The binder covers a mostly helical face of a TerB family tellurite resistance protein from Bacteroidales, where a nonpolar strip is bordered by loops, a short strand and clusters of acidic side chains. The binder is an 81-residue helical minibinder. Structures and outcomes alike are computed here, with nothing measured at the bench.

Target: MNGKLSYSNEDDKCYGATGMAIGLMVFNGEDMLDSMNLDANPGAIMDMRDMFYFNGNPGLSAKSAWQRIKANYGLTVAMLISNVMCRSMVLDRSSVSAEMRQRIYEVVAEEGRESCGLDDDEISRIFNQEYTVLFRVFNHTGVHGIVHDFADTFKRRRIMSRLEILEALRALSTL

Starting binder: MEEFDPKKFFFEMMYKFAKDILKEIEKNPEKFEEEDEREKKRLKREGDEEELKLFEKFYRRLAIFLKYLREKEEREKRKRR

Here is the predicted structure of the unmutated complex.
Amino acid sequence: MNGKLSYSNEDDKCYGATGMAIGLMVFNGEDMLDSMNLDANPGAIMDMRDMFYFNGNPGLSAKSAWQRIKANYGLTVAMLISNVMCRSMVLDRSSVSAEMRQRIYEVVAEEGRESCGLDDDEISRIFNQEYTVLFRVFNHTGVHGIVHDFADTFKRRRIMSRLEILEALRALSTL
Amino acid sequence: MEEFDPKKFFFEMMYKFAKDILKEIEKNPEKFEEEDEREKKRLKREGDEEELKLFEKFYRRLAIFLKYLREKEEREKRKRR
Repeated sequence: MNGKLSYSNEDDKCYGATGMAIGLMVFNGEDMLDSMNLDANPGAIMDMRDMFYFNGNPGLSAKSAWQRIKANYGLTVAMLISNVMCRSMVLDRSSVSAEMRQRIYEVVAEEGRESCGLDDDEISRIFNQEYTVLFRVFNHTGVHGIVHDFADTFKRRRIMSRLEILEALRALSTL
Repeated sequence: MEEFDPKKFFFEMMYKFAKDILKEIEKNPEKFEEEDEREKKRLKREGDEEELKLFEKFYRRLAIFLKYLREKEEREKRKRR
């Protein structure tokens, strides 16, 4: 169960989603977050905002479109890493195995090549840089406290709005 | 019963974000092409050969991404039938 992406129980789901929300906050992607629902299907626990609302610029070019696509790729990589790190390092109090790290990398590399045309050097740079940052985050004892408190609230409320999520994670900015 | 599938999650994130981009391009493809030609001309005028090569790389990568999205939309339509 340690470090696996499949969820073994409700705590695994809850801490995975909590990790993803923190990963978004760390990489300044919180504008994308709309709500969280613990009772949703595993892939739908985090609901993201409708980007039409913020993409009203009619001057979209190939360069700007690509830059936005690449930024979303980076945020998605961070969310997957954070999911596993939060479950392994905070819930299970264990390290992320080398096998699990490699498994995450293989998924994001395949998707980066297929969806974004990224080469291996670009993919590995993004992954390793984010992994290093997120490892430091989830190794921090103050973050453990924030995660446990968030998880307790999320299990109690089942559904949290954007404002509730941001309020519950505001303490991250003091670390 | 659905387990967490990281490939499915990754696709849903990429698709949800990028459908706005596709809709914006489809609204006015001529304006999209016009902006690209303007940027390309600017880069040639300024003599920035490295940035021009990077611009061409962006164009190819966007084409890959648009193909990926359309193939995925076609699969979703077939599942609903």

The binder's first helix lies along the strip, around the target's T76, M79 and L80, while its third helix reaches the target's W66 and the stretch from E114 to E122. Each candidate mutates the working design, the best binder so far.

The first candidate is F4L, in the binder's N-terminal loop, where the phenylalanine rests on the target's L5, Y7, P42, G43 and L80. Predicted affinity is conserved, and the working design stays. Leucine keeps the target's L5, Y7 and P42, which suggests that a smaller nonpolar group suffices.

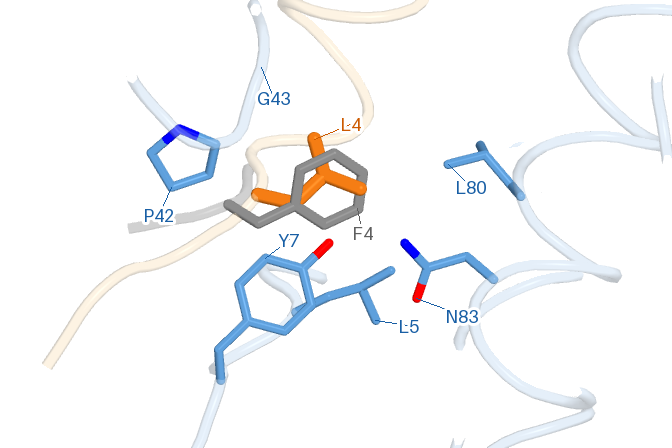
F4L beside target L5, Y7, P42 and L80, with the old side chain gray, the new one orange and the target's residues blue. Here and below, any dashes link polar atoms that lie close in one sampled model; some don't hold up in repeat predictions, and the text doesn't count them.

In K31D/E39D/R61G, the old K31 touches target P58, and E39 has no steady partner. R61 lies on target W66 and L118, hydrogen-bonds to the G117 backbone and pairs with E122. The variant is predicted to bind about as well, and is not kept. Glycine only grazes the target, so the arginine's network appears dispensable in this combination.

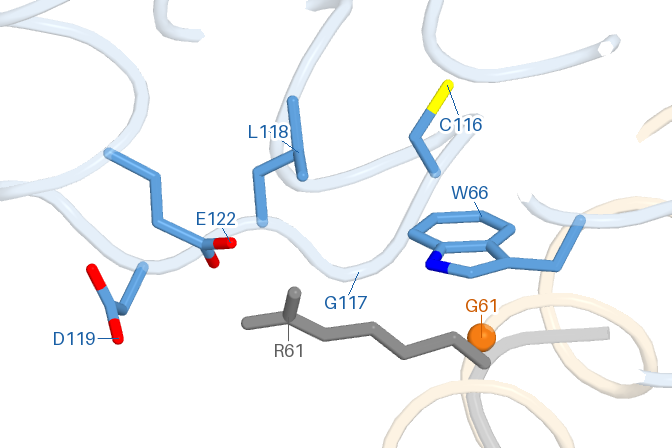
R61G with target W66, G117, L118 and E122.

E3S/F10R/M13A changes a glutamate that skims the target's S6 and P42, along with two residues on the strip: F10 against target Y73, T76 and L80, and M13 against target M48, T76 and M79. The complex is expected to form less readily. The model cannot place this binder reliably, but adding charge and removing bulk on a greasy surface are plausible causes.

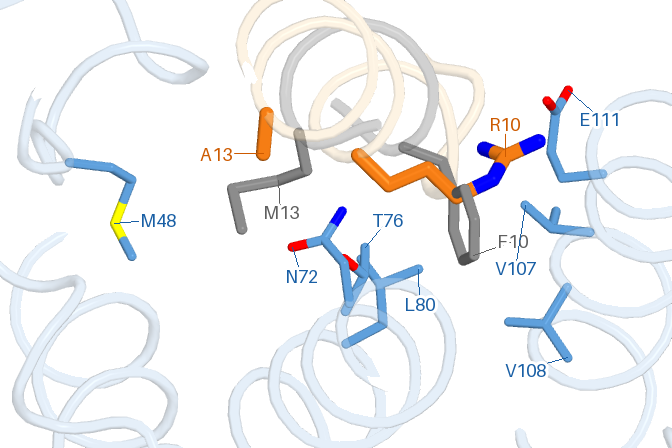
F10R/M13A laid onto the earlier design's pose, near target M48, T76, L80 and E111.

Next is I25K/F32W/E39D. I25 brushes target L60, F32 covers target L60, S61 and A62, and E39 makes no lasting contact. The modelled binder holds on about as tightly, so nothing is adopted. Tryptophan reaches only target L60 and the other two find no partner, suggesting that this edge contributes little.

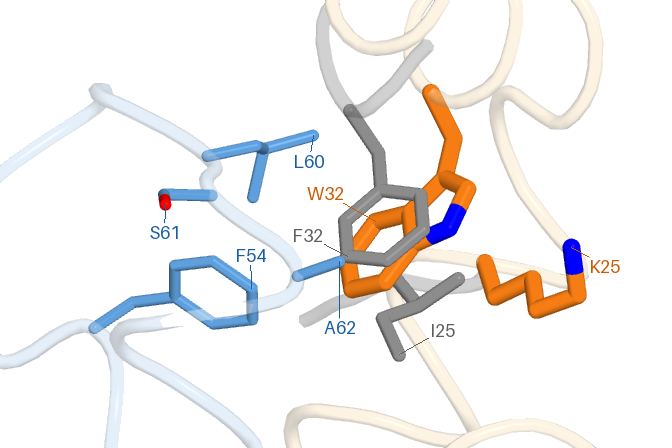
F32W and I25K near target L60, S61 and A62.

E2K/K7R/I25V replaces a glutamate lying on target P42, a lysine paired with target E110 and the isoleucine near target L60. Computed affinity is essentially unchanged, and the starting design remains. Arginine now forms salt bridges with the target's E110, E111 and E114, but such exposed pairs may gain little over contact with water.

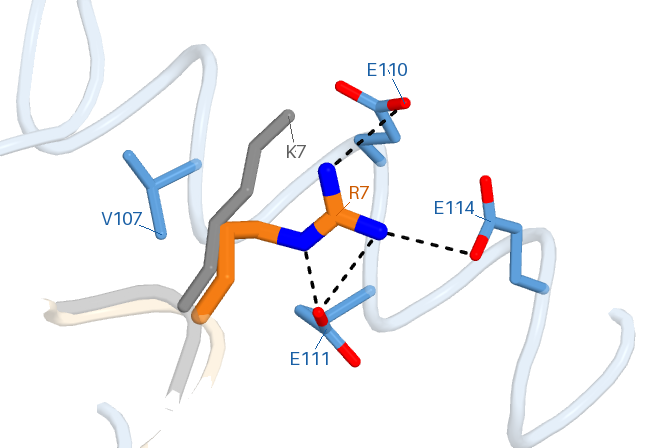
K7R facing target E110, E111 and E114.

F4A/I21Y/Y59I alters the loop phenylalanine, the isoleucine against target A65 and I69, and the tyrosine on target A62. This variant is predicted to be a worse binder than the working design. With no trustworthy placement to inspect, lost packing at binder position 4 or 59 and crowding at 21 all remain possible.

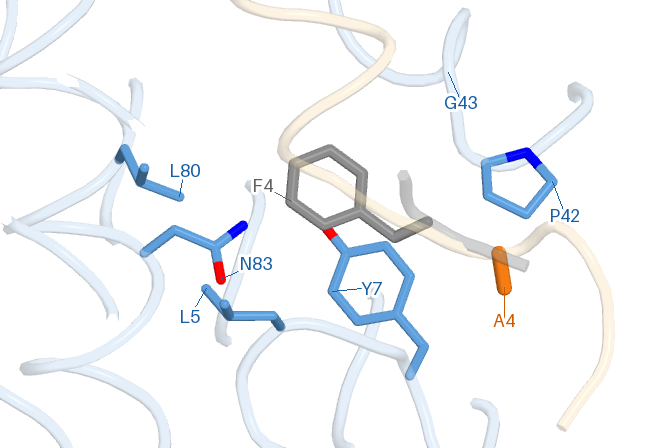
F4A with target L5, Y7, P42 and L80.

K23L changes a first-helix lysine that has no steady hold on the target. The complex should form about as readily in the model, and the mutation is left behind. Leucine finds no partner either, so its nonpolar surface presumably goes unused.

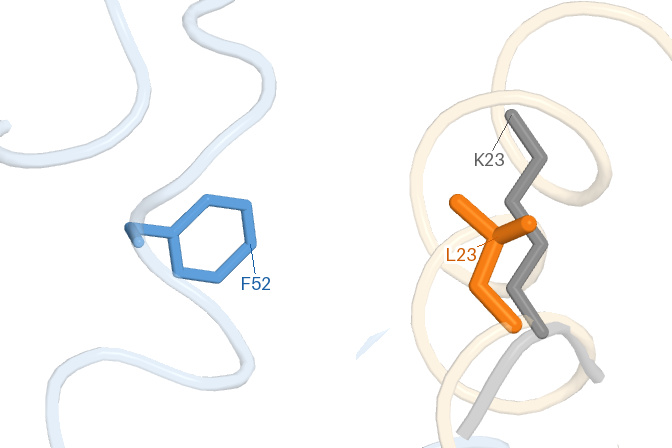
K23L near target F52.

K23I/Y59F/R61H revisits that lysine, the tyrosine on target A62 and the arginine between target W66 and E122. The predicted grip is about as tight, and the working design stands. Phenylalanine still meets target A62, so the hydroxyl seems unnecessary. Histidine gives up the salt bridge but stays on target W66 and hydrogen-bonds to the target's C116 backbone.

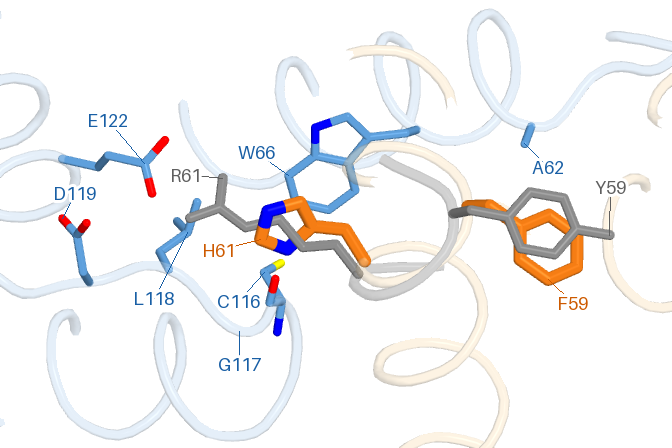
R61H and Y59F with target A62, W66, C116 and E122.

In K7H/F32K/Y68W, the outgoing residues are the lysine paired with target E110, the phenylalanine over target L60 to A62, and a tyrosine that hydrogen-bonds to target E111 and lies on E114 and S115. Predicted affinity improves, and this becomes the working design. H7 fits against the target's V107, E110 and E111 and hydrogen-bonds to E111. W68 stays on target E114 and S115, while K32 hardly engages. Rings may suit this acidic patch by covering its side chains' nonpolar stems, though no mutation is isolated.

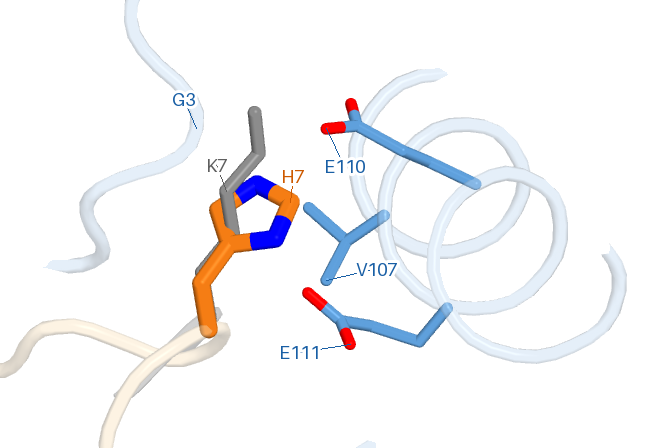
K7H with target V107, E110 and E111.

F9L shrinks a first-helix side chain that sits among the target's M20, M79 and L80. The variant is computed to be as good a binder, and is not carried forward. Leucine touches only target T76 and M79, but new contacts from the binder's M13, M14 and K16 may compensate.

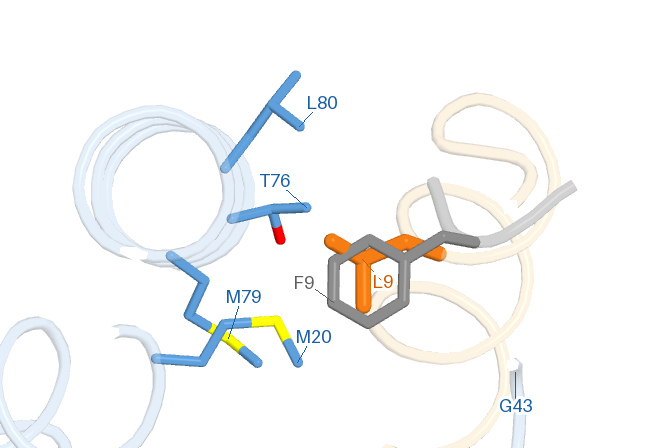
F9L among target M20, T76, M79 and L80.

K16Q replaces a lysine that pairs with D47 and leans on M48 in the target's strand. The complex is predicted to form more readily, and the mutation joins the working design. Glutamine hydrogen-bonds to the target's M48 backbone, and the neighbouring binder F17 gains target M48 and L75. A neutral amide probably costs less to strip of water against a strand edge than a charge does.

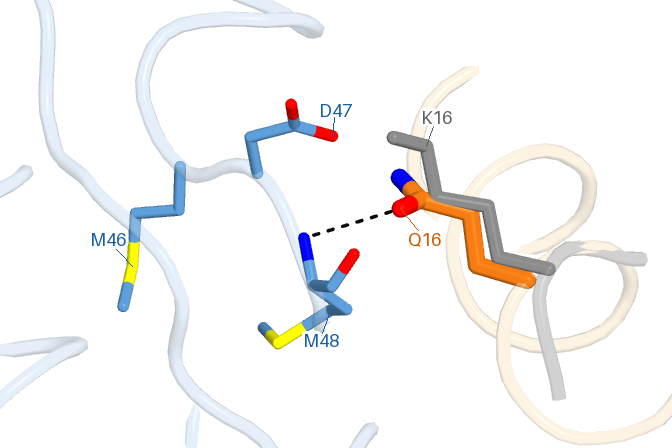
K16Q beside target M46, D47 and M48.

F10A/D20S/R61E removes the ring on target Y73, T76 and E111, a currently unpartnered aspartate, and the arginine paired with target E122. The binder is expected to hold on far more loosely. A10 retains only target E111, S20 grazes target F52, and E61 loses steady contact. Since glycine and histidine were tolerated at binder position 61, repulsion from the acidic target or the loss of F10 seems likelier than the missing arginine alone.

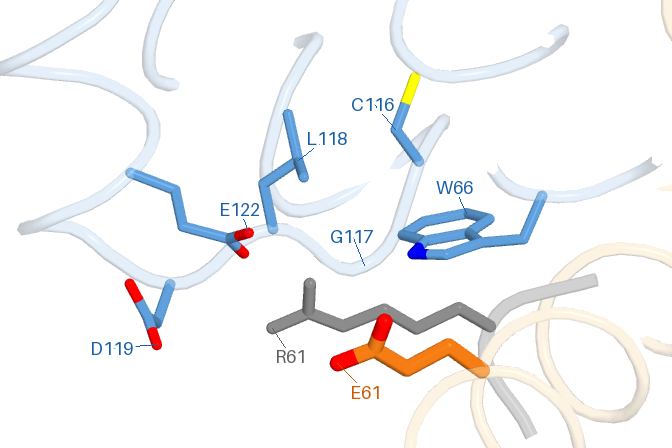
R61E near target W66, D119 and E122.

In F17Y/K19F/D20E, the old F17 nestles among the target's M32, M48, N72 and L75, K19 skims target D50, and D20 has no steady partner. Modelled affinity is compromised. Y17 shifts to target M51 and R68 while keeping N72, perhaps because its hydroxyl fits the nonpolar pocket poorly. E20 touches target F52 but approaches the like-charged D50, and F19 finds nothing, so the cause may be shared.

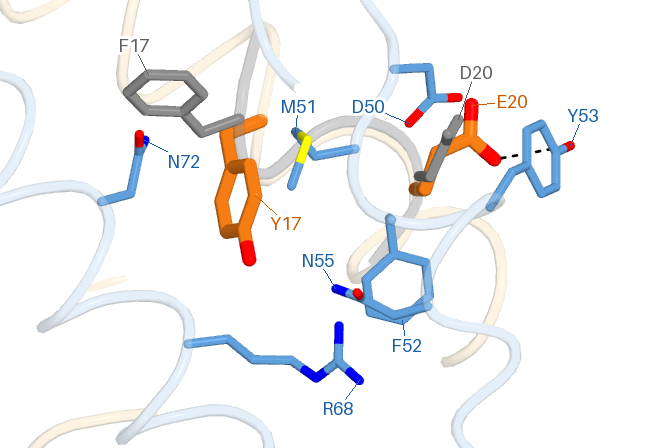
F17Y and D20E with target D50, M51, F52, R68 and N72.

E24H changes a first-helix glutamate resting on the target's loop at P58 and L60. The variant is predicted to bind as well as the working design, which stays. Histidine keeps both contacts and hydrogen-bonds to the target's P58 backbone, a bond that may be too exposed to matter.

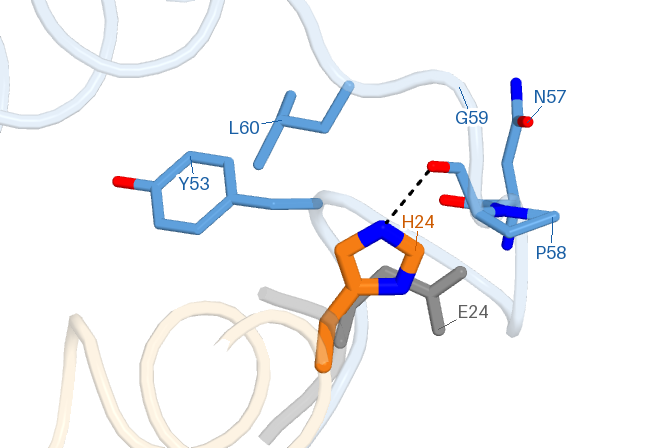
E24H against target P58 and L60.

E2Y/F4R/P6F rebuilds the binder's N-terminus. Here E2 pairs with target K13, F4 lies on target L5, Y7, P42 and L80, and P6 meets target L5 and V107. The computed complex forms less readily. Y2 loses the salt bridge and R4 has no steady contact, though F6 reaches target L80 and V84. The new ring apparently fails to repay the lost packing and charge pair.

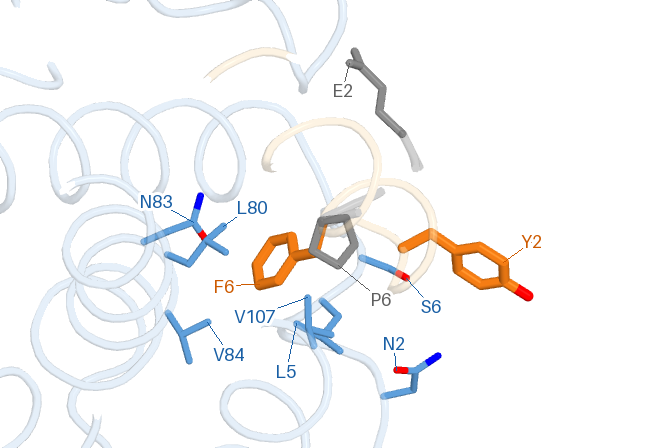
P6F and E2Y with target L5, S6, L80, V84 and V107.

F9W/A18N/F58S changes the phenylalanine among target M20, M79 and L80, an alanine with no steady contact, and a third-helix phenylalanine on target K63 and W66. The binder is predicted to hold on far more tightly, and this becomes the working design. W9 adds target G43 and T76, N18 meets target I69 and hydrogen-bonds to N72, and S58 keeps both its neighbours. Binder F17 also gains target L24 and T76. Fuller packing and the new hydrogen bond could both contribute, but their shares cannot be separated.

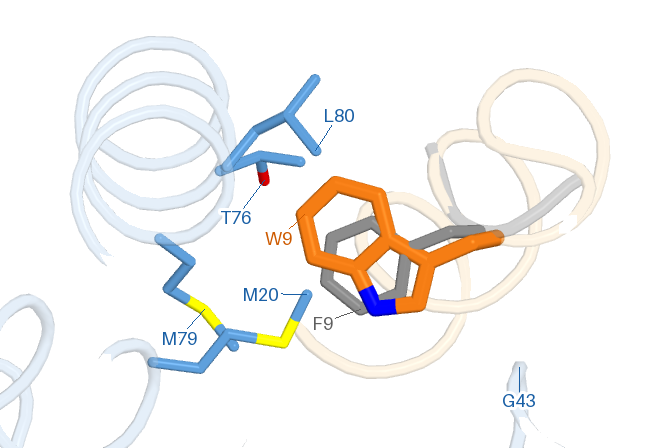
F9W among target M20, G43, T76, M79 and L80.

K32A/S58N/Y59W alters the lysine skimming target L60 and A62, the serine on target K63 and W66, and the tyrosine on target A62. Predicted affinity falls sharply, and the working design is retained. N58 hydrogen-bonds to target W66 but leaves K63, and W59 scarcely reaches target A62. Salt bridges to the target's D50, K63 and R68 also vanish, suggesting that the larger side chains unsettle the fit.

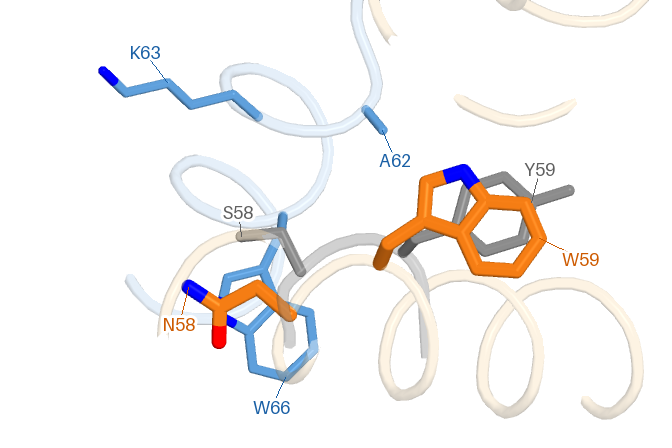
S58N and Y59W with target A62, K63 and W66.

The best design overall is therefore K7H/F9W/K16Q/A18N/F32K/F58S/Y68W, predicted to bind far better than the start, with a confidently modelled interface.

Final binder: MEEFDPHKWFFEMMYQFNKDILKEIEKNPEKKEEEDEREKKRLKREGDEEELKLFEKSYRRLAIFLKWLREKEEREKRKRR

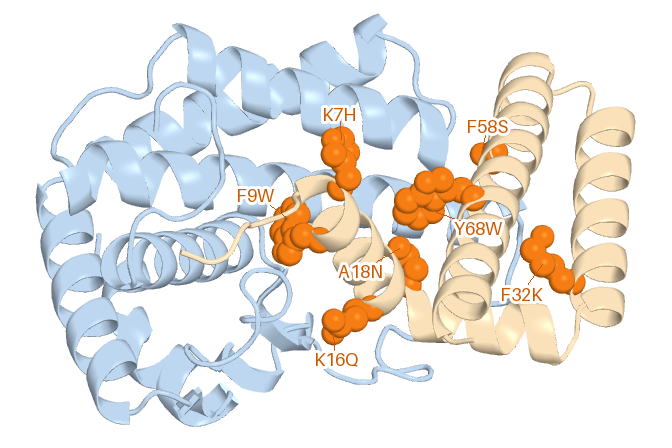
The final complex, with the target pale blue, the binder pale orange and the side chains that differ from the start as orange spheres.

The predictions favor a first helix that fills the target's nonpolar strip with W9, F10, M13 and F17, preceded by a nonpolar residue at binder position 4. Beside this core they favor neutral hydrogen-bonding side chains: H7 for target E111, Q16 for the target's M48 backbone and N18 for target N72. Only Q16 shows its benefit in isolation. On the third helix, the favored arrangement has serine at 58, tyrosine or phenylalanine at 59 and tryptophan at 68, with latitude at 61. Extra salt bridges at the rim and changes at binder positions 23 to 25 bring no predicted gain. The things to avoid, all inferred from combined mutations, are alanine or arginine at binder positions 4 and 10, alanine at 13, tyrosine at 17, isoleucine or tryptophan at 59, and glutamate at 20 or 61, near the target's own acids.